Mutating a minibinder against a STAS/SEC14 domain-containing protein

The target was the STAS/SEC14 domain-containing protein from Chloroflexi bacterium RBG_13_60_9.

Target sequence: MDQRELMITMEEKPNYLYVYTSGIRTRDTVKEITMKVFTAALEKHLSKVLIDIRDLNGLFGFLDIYFFVTEVLKDLHGKGVDQVAVIDIRRSPRPSWFLEPVAQHRGFNFRVFAEDESARKWLSG

Starting binder sequence: MITAEEFIEEYKEDFKEVFRIFPKEPAIFSNDILTMLKEKVGYSEEQIKIVKEKLDDLAEEVKKELQ

The two are predicted to dock like this:
Amino acid sequence: MDQRELMITMEEKPNYLYVYTSGIRTRDTVKEITMKVFTAALEKHLSKVLIDIRDLNGLFGFLDIYFFVTEVLKDLHGKGVDQVAVIDIRRSPRPSWFLEPVAQHRGFNFRVFAEDESARKWLSG
Amino acid sequence: MITAEEFIEEYKEDFKEVFRIFPKEPAIFSNDILTMLKEKVGYSEEQIKIVKEKLDDLAEEVKKELQ
């Protein structure tokens, strides 16, 4: 199996869509993940997403986060998903932690967590 | 948790590329980074001060390169 292949796994939970991803982060793969996740959430009538990106690797820098928010997310505002919890590694913070302030300054309710429990708690409150 | 110096060194080229693309508003980027480090990562005020100084230095370095 090619370890660089993008893998997306989704599971419908009672109140949110659970997503696990692995593979290499690029602007194209992050866009693909985002579009597939938002489409699936809309189809299932779920307004909340929990996405685990801890196994998503590759060079995805702070500039890429800016482009993601300004180019990919801008067309998804108000489309039905109103809370996104992202799970990522904290020990050596990856640029995805920067997503939270950049997105929130632009009206997207994204938050980044190091653990499943804190993310699920936020989604339920 | 890596130190302020280690964090800057690890992402130094990425930060410089941001400053090259957005040379007129480096403080906006820097403030978002500081917010992330303080609120989500838990850097102390001393570490925040170090990161801010180093980001300011990188922004000035890029500004001179673009002249």

Every structure and binding outcome below was predicted by computation, and none was measured.

1. The first mutant changed I to V at position 2, a binder loop residue that grazed target R91 and S92. Basically, this left predicted binding about where it was, so the starting design remained the incumbent. V2 brushed target S92 and P93, and binder F7 picked up P93. So marginal a contact probably had little use for the extra carbon.

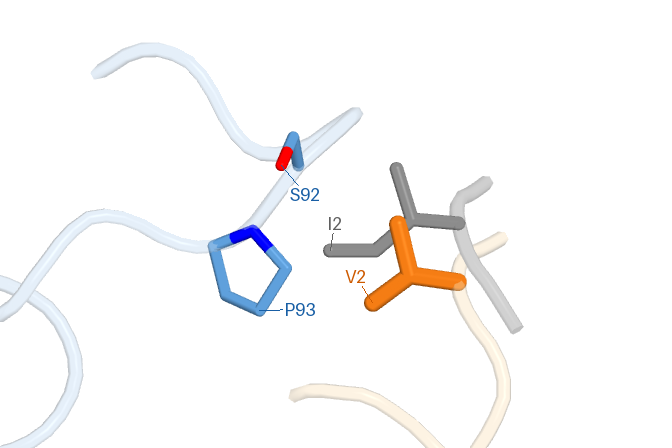
I to V at position 2, with the old side chain gray, the new one orange, and target S92 and P93 blue. The close-ups each come from a single predicted structure, whose polar contacts are dashed; a bond that most other predictions lack is treated as absent in the text.

2. In binder helix 1, D to K at position 14 came with E to W at position 17. D14 had rested against target G61 and F62, hydrogen bonding to the F62 backbone, while E17 skimmed L63. In simulations, this mutant was predicted to bind less favorably than the incumbent. It had no reliable placement, but lysine's inability to accept a backbone hydrogen bond was one possible cause.

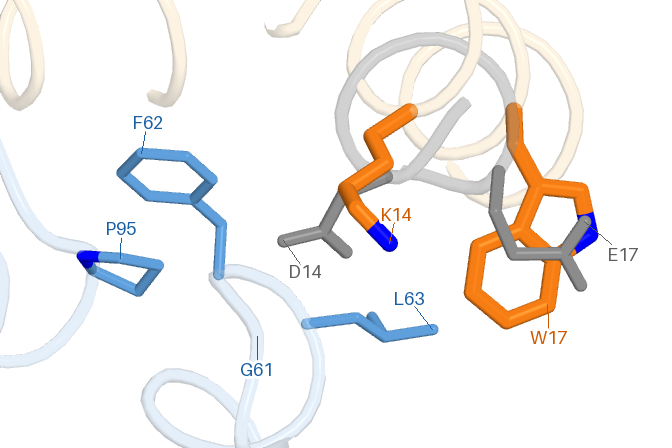
D to K at position 14 and E to W at position 17, near target G61, F62 and L63.

3. This mutant spanned helices 1 and 2: Y to M at position 11, D to M at position 32, and K to T at position 40. Y11 had touched target F62, P95 and the P93 backbone, D32 had hydrogen bonded to H105, and K40's contacts included a salt bridge to E100. It was predicted to be a worse binder than the incumbent. No dependable complex emerged, and the three mutations could not be judged separately.

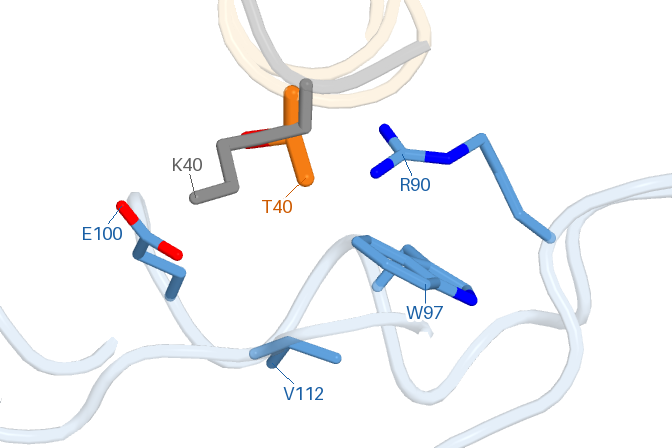
K to T at position 40, overlaid on the earlier design's pose, with target R90, W97, E100 and V112.

4. Helix 1 took E to D at position 10, D to I at position 14, and F to Y at position 15. E10 had grazed target S92, while D14 and F15 both engaged F62. The combination pushed predicted binding downward. Its docking was uncertain, though losing the carboxylate at 14 or putting a hydroxyl near target F62 might have hurt.

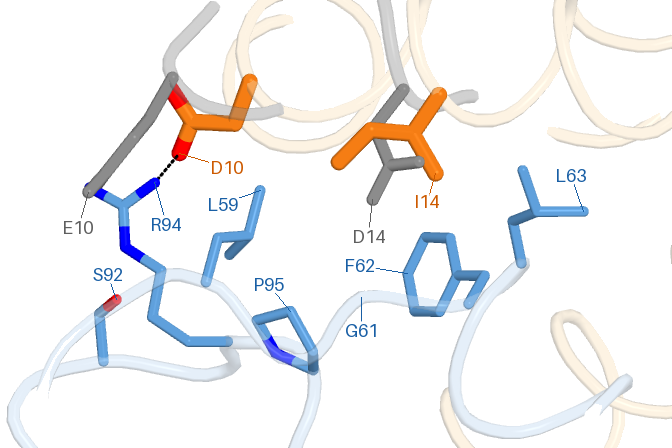
D to I at position 14 and E to D at position 10, near target G61, F62 and S92.

5. Next were E to K at position 10, near target S92, and D to N at position 14, the partner of the target F62 backbone. The mutant was computed to bind less favorably than the incumbent and found no convincing orientation. Asparagine can still accept a hydrogen bond, so the charge at 14 may have mattered, although binder K10 could equally have been responsible.

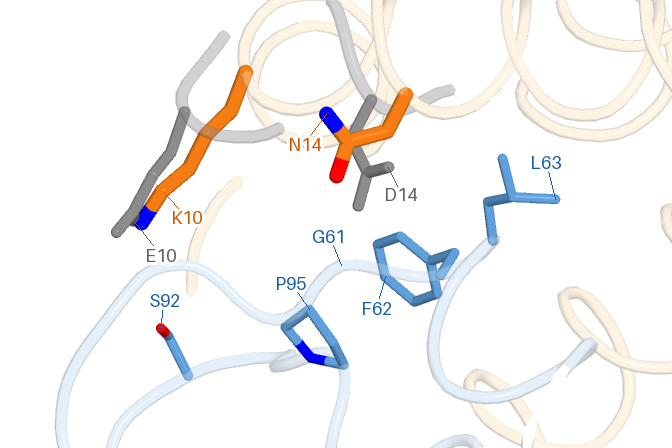
D to N at position 14 and E to K at position 10, near target F62, L63 and S92.

6. D to L at position 14 was combined with F to S at position 29 and D to M at position 32. Both aspartates had hydrogen bonded to the target, and F29, in helix 2, had sat among target F62, Y66 and F98. This was a worse predicted binder than the incumbent. Its contacts were unresolved, but removing polar anchors and an aromatic ring together plausibly cost too much.

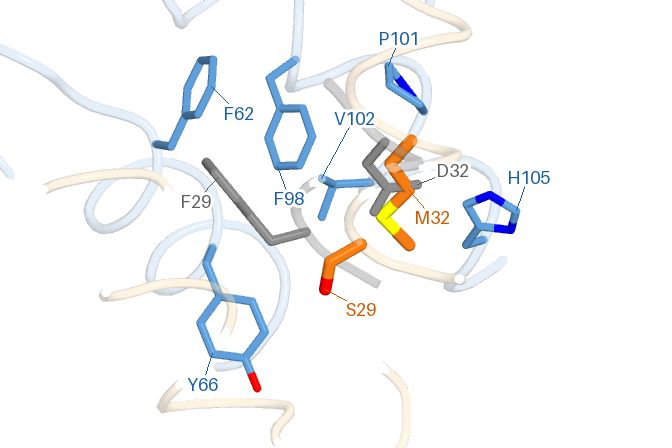
D to M at position 32 and F to S at position 29, with target F62, Y66, F98 and H105.

7. F to V at position 22 altered a loop residue lying on target Y66, and K to E at position 40 reversed the charge facing target E100. Basically, the pair moved predicted binding almost nowhere and was not kept. V22 still met Y66, and E40 retained packing on target W97 despite the like charge of E100. The salt bridge therefore looked dispensable, unless other changes compensated, such as binder I2 and F7 settling onto target P93.

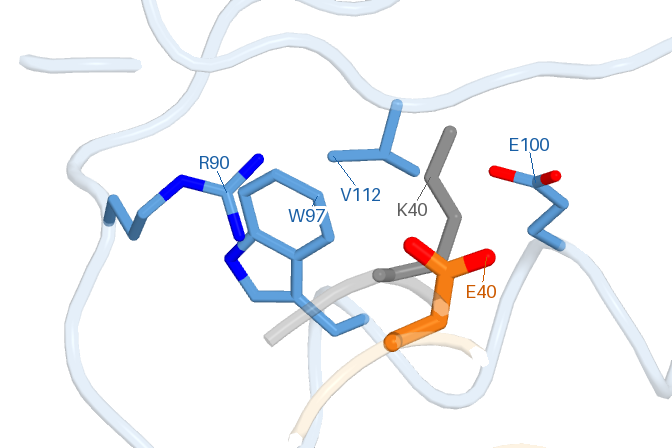
K to E at position 40, with target R90, W97, E100 and V112.

8. F to R at position 29 alone replaced the ring lodged against target F62, Y66 and F98. In simulations, the mutant was predicted to bind less favorably than the incumbent. It could not be placed with confidence, and the likely reason was that this aromatic patch suited a nonpolar ring better than a charge that is costly to bury.

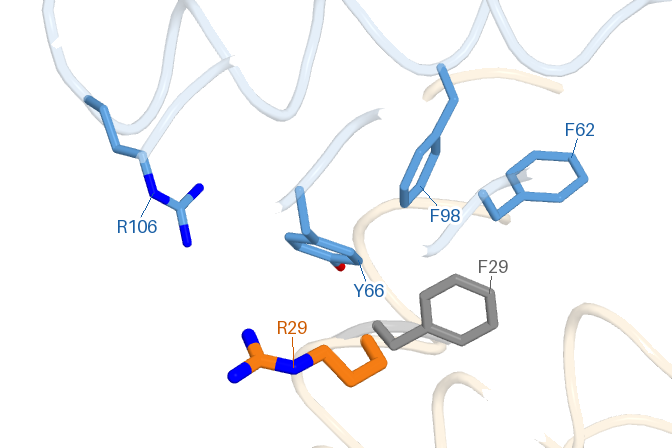
F to R at position 29, with target F62, Y66, F98 and R106.

9. E to Y at position 10 accompanied I to S at position 33. E10 had only skimmed target S92, whereas I33, in helix 2, had pressed against F62 and F98. The prediction was a worse binder than the incumbent, with no trustworthy bound arrangement. A small polar serine facing those rings was the likelier culprit, though it was not tested alone.

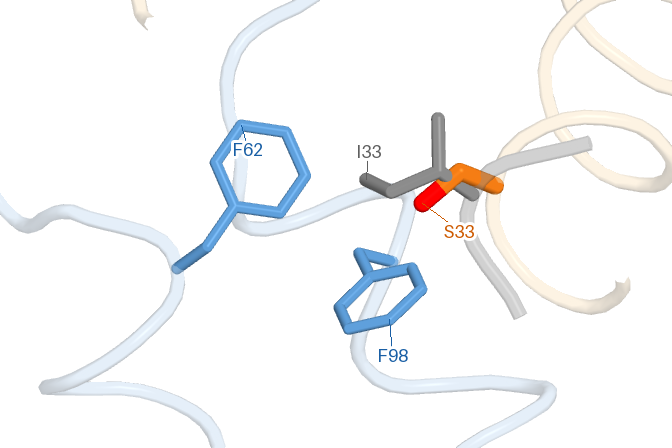
I to S at position 33, with target F62 and F98.

10. D to E at position 14 lengthened the acid beside target G61 and the F62 backbone. This pushed predicted binding upward, and the mutant became the incumbent. E14 kept the old contacts and added packing and a backbone hydrogen bond to target L63, despite approaching the negative D64. The extra methylene probably helped the carboxylate reach the exposed amides at the start of that target helix.

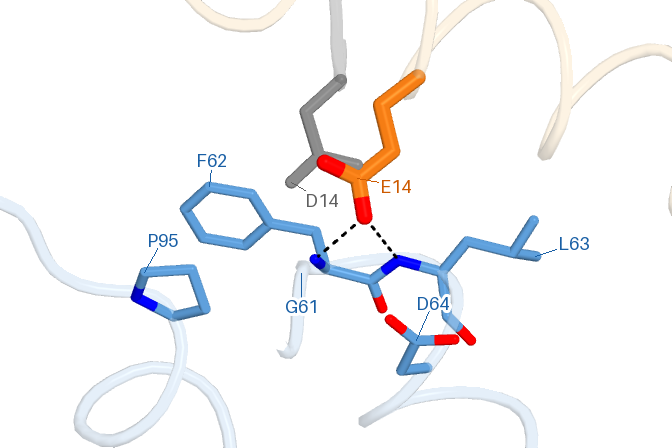
D to E at position 14, with target G61, F62, L63 and D64.

11. Y to V at position 11 was paired with V to M at position 41. Y11 had leaned on target F62 and P95, and V41, in helix 2, on P93. The modelled mutant bound about as favorably as the incumbent, which stayed. V11 hardly reached F62, while M41 spread across target R90, S92, P93 and W97, so a loss and a gain may have cancelled.

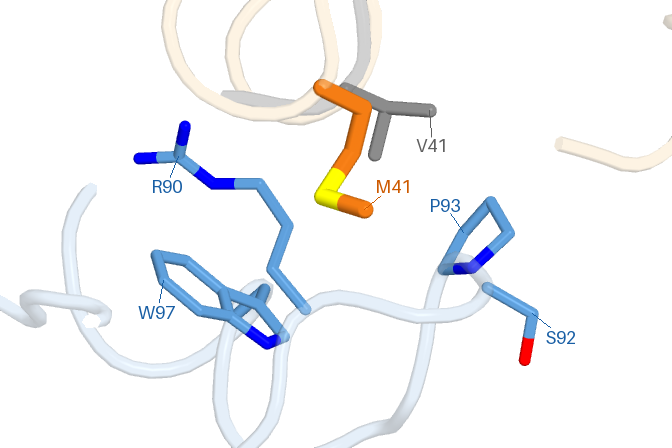
V to M at position 41, with target R90, S92, P93 and W97.

12. V to I at position 41 came with Y to R at position 43. V41 had contacted target P93, which the loop residue Y43 only brushed. This mutant was a worse predicted binder than the incumbent. I41 added target W97 and binder D32 added P101, while R43 made no lasting contact. These contacts did not explain the decline.

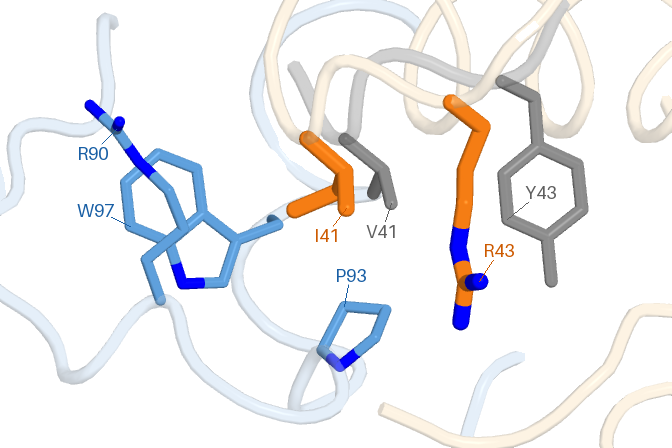
V to I at position 41 and Y to R at position 43, with target R90, P93 and W97.

13. This mutant carried A to P at position 4, E to K at position 17, and F to Y at position 22. A4, early in helix 1, had no steady partner, E17 lay against target L63, and F22 against Y66. Together they pushed predicted binding upward, and all three were kept. Y22 held Y66 and hydrogen bonded to target T70, while K17 grazed L63 and P4 stayed off the interface. The new hydroxyl was a plausible contributor, but was never isolated.

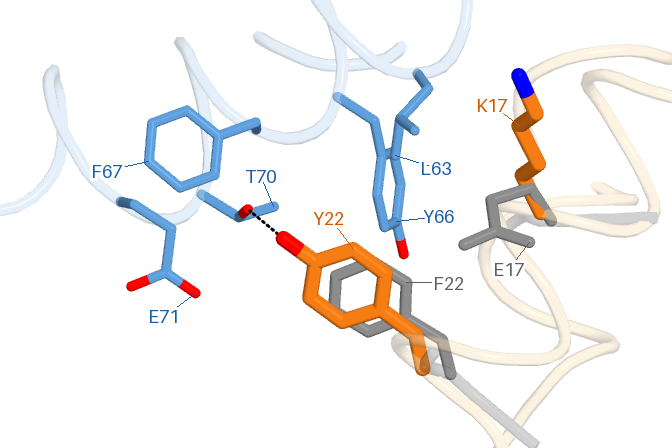
F to Y at position 22 and E to K at position 17, with target L63, Y66 and T70.

14. Next came F to L at position 15, V to I at position 18, and I to M at position 28. In helix 1, F15 had touched target F62 and V18 had touched L63; in helix 2, I28 had skimmed Y66 and R106. In simulations, the mutant was predicted to bind far less favorably than the incumbent. L15 nearly lost F62 and binder Y22 lost its bond to T70, although I18 gained F62 and M28 settled on R106. Losing the aromatic ring may have outweighed those gains.

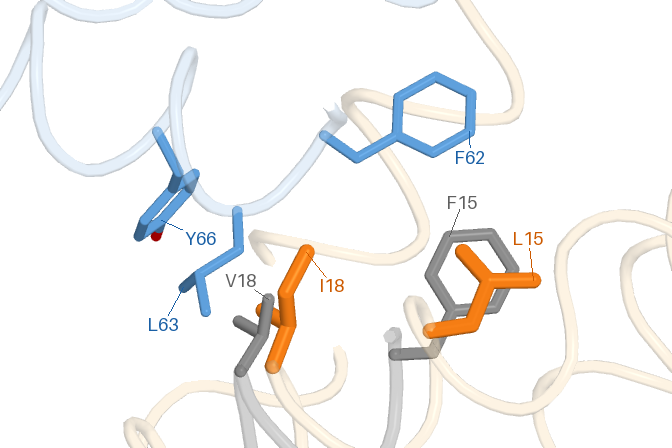
V to I at position 18 and F to L at position 15, with target F62, L63 and Y66.

15. Helix 2 took I to L at position 28 and L to V at position 37. I28 had lightly touched target Y66 and R106, and L37 had grazed P93. The mutant was a better predicted binder than the incumbent and replaced it. L28 stayed marginal and V37 had no steady partner, yet binder Y22 and T35 gained hydrogen bonds to target E71 and H105, respectively. The benefit may have come indirectly, through a shift in how the binder sat.

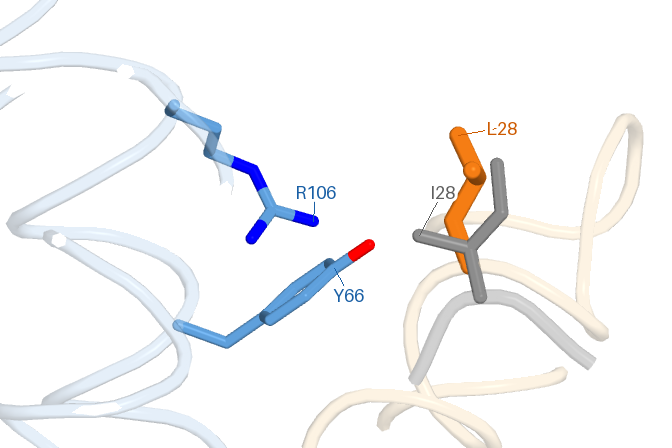
I to L at position 28, with target Y66 and R106.

16. F to I at position 7 replaced a helix 1 ring that had rested on target F62. Basically, this drove predicted binding sharply downward. Binder I7 and I2 now met target P93, and Y22 lost its bond to target E71. Isoleucine branches close to the backbone, which may have disturbed the helix or its packing.

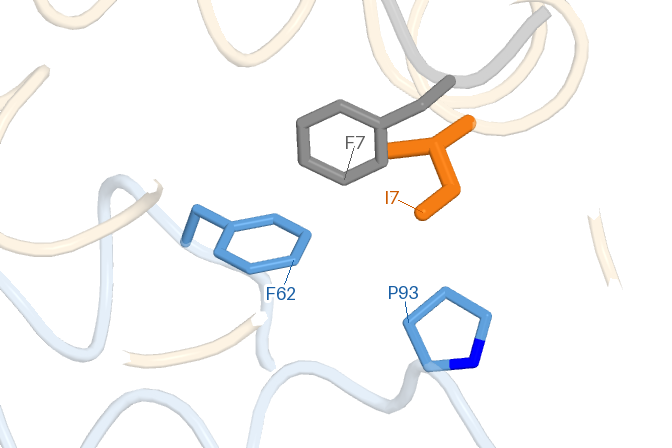
F to I at position 7, with target F62 and P93.

17. I to V at position 2 was combined with D to E at position 32. By now I2 lay against target R94, while D32 touched F98 and V102, hydrogen bonded to H105 and formed a salt bridge with R106. The mutant was computed to bind far less favorably than the incumbent. E32 kept those partners and V2 moved to target P93, but binder V18 lost Y66, and the Y22 and T35 bonds to target E71 and H105 disappeared. The longer acid may have displaced the binder, since V2 alone had been neutral, albeit in the starting design.

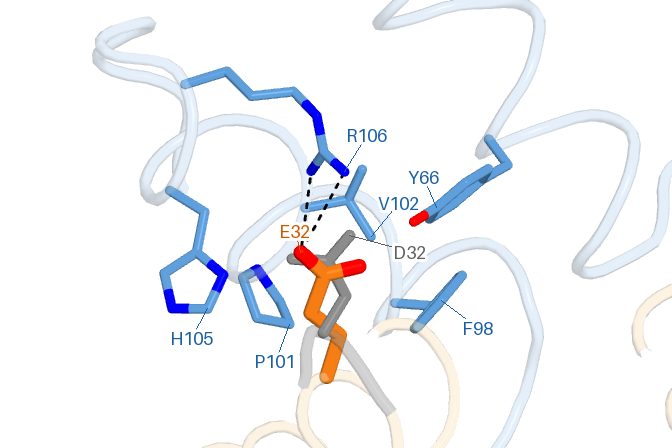
D to E at position 32, with target F98, V102, H105 and R106.

18. F to L at position 7 again removed the ring touching target F62. This mutant was predicted to be about as good a binder as the incumbent, which stayed. L7 made no persistent target contact, suggesting that the F62 contact was expendable here and that isoleucine's problem had been its shape.

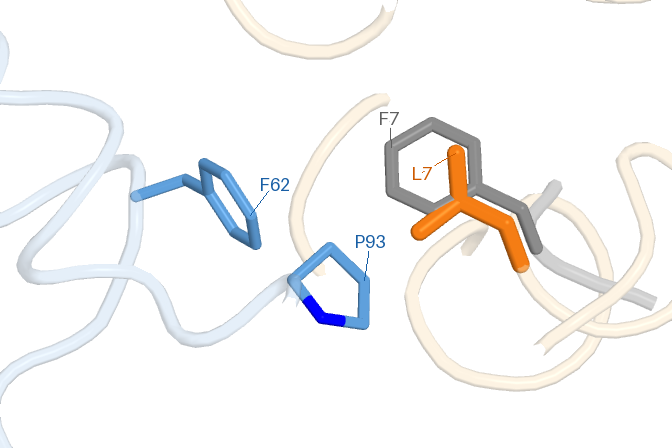
F to L at position 7, with target F62 and P93.

The best design overall was mutant 15, which had accumulated P4, E14, K17, Y22, L28 and V37. It was predicted to bind far better than the start, with a confidently modelled interface.

Final binder sequence: MITPEEFIEEYKEEFKKVFRIYPKEPALFSNDILTMVKEKVGYSEEQIKIVKEKLDDLAEEVKKELQ

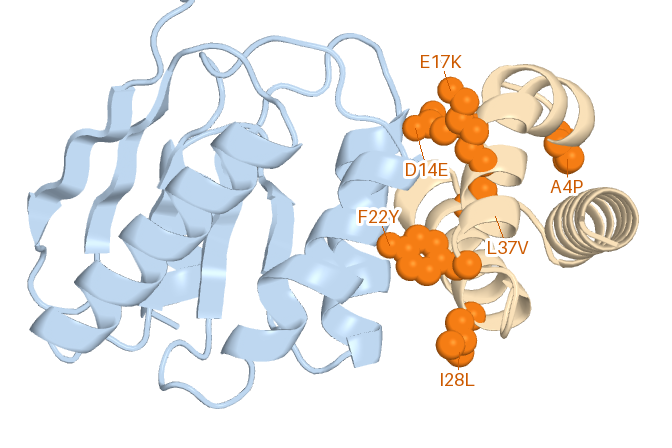
The final complex, with the target pale blue, the binder pale orange, and side chains differing from the start as orange spheres.

Overall, the predictions favored a nonpolar face over target F62, L63, Y66, W97 and F98, supplied by aromatic binder residues at 11, 15 and 29 and by V18, I21, I33 and M36. Around it, they favored well-fitted polar groups: glutamate at 14 for the target F62 and L63 backbone, the shorter aspartate at 32 for H105 and R106, tyrosine at 22 for Y66 and E71, and threonine at 35 for H105. The salt bridge from binder K40 seemed less important, and a smaller residue at 11 was tolerated alongside M41.

The clearest things the predictions disfavored in the binder were arginine at 29 and isoleucine at 7. Removing the acid at 14, replacing F15 or D32, and placing serine at 29 or 33 also looked worth avoiding, though that evidence came only from combined mutations.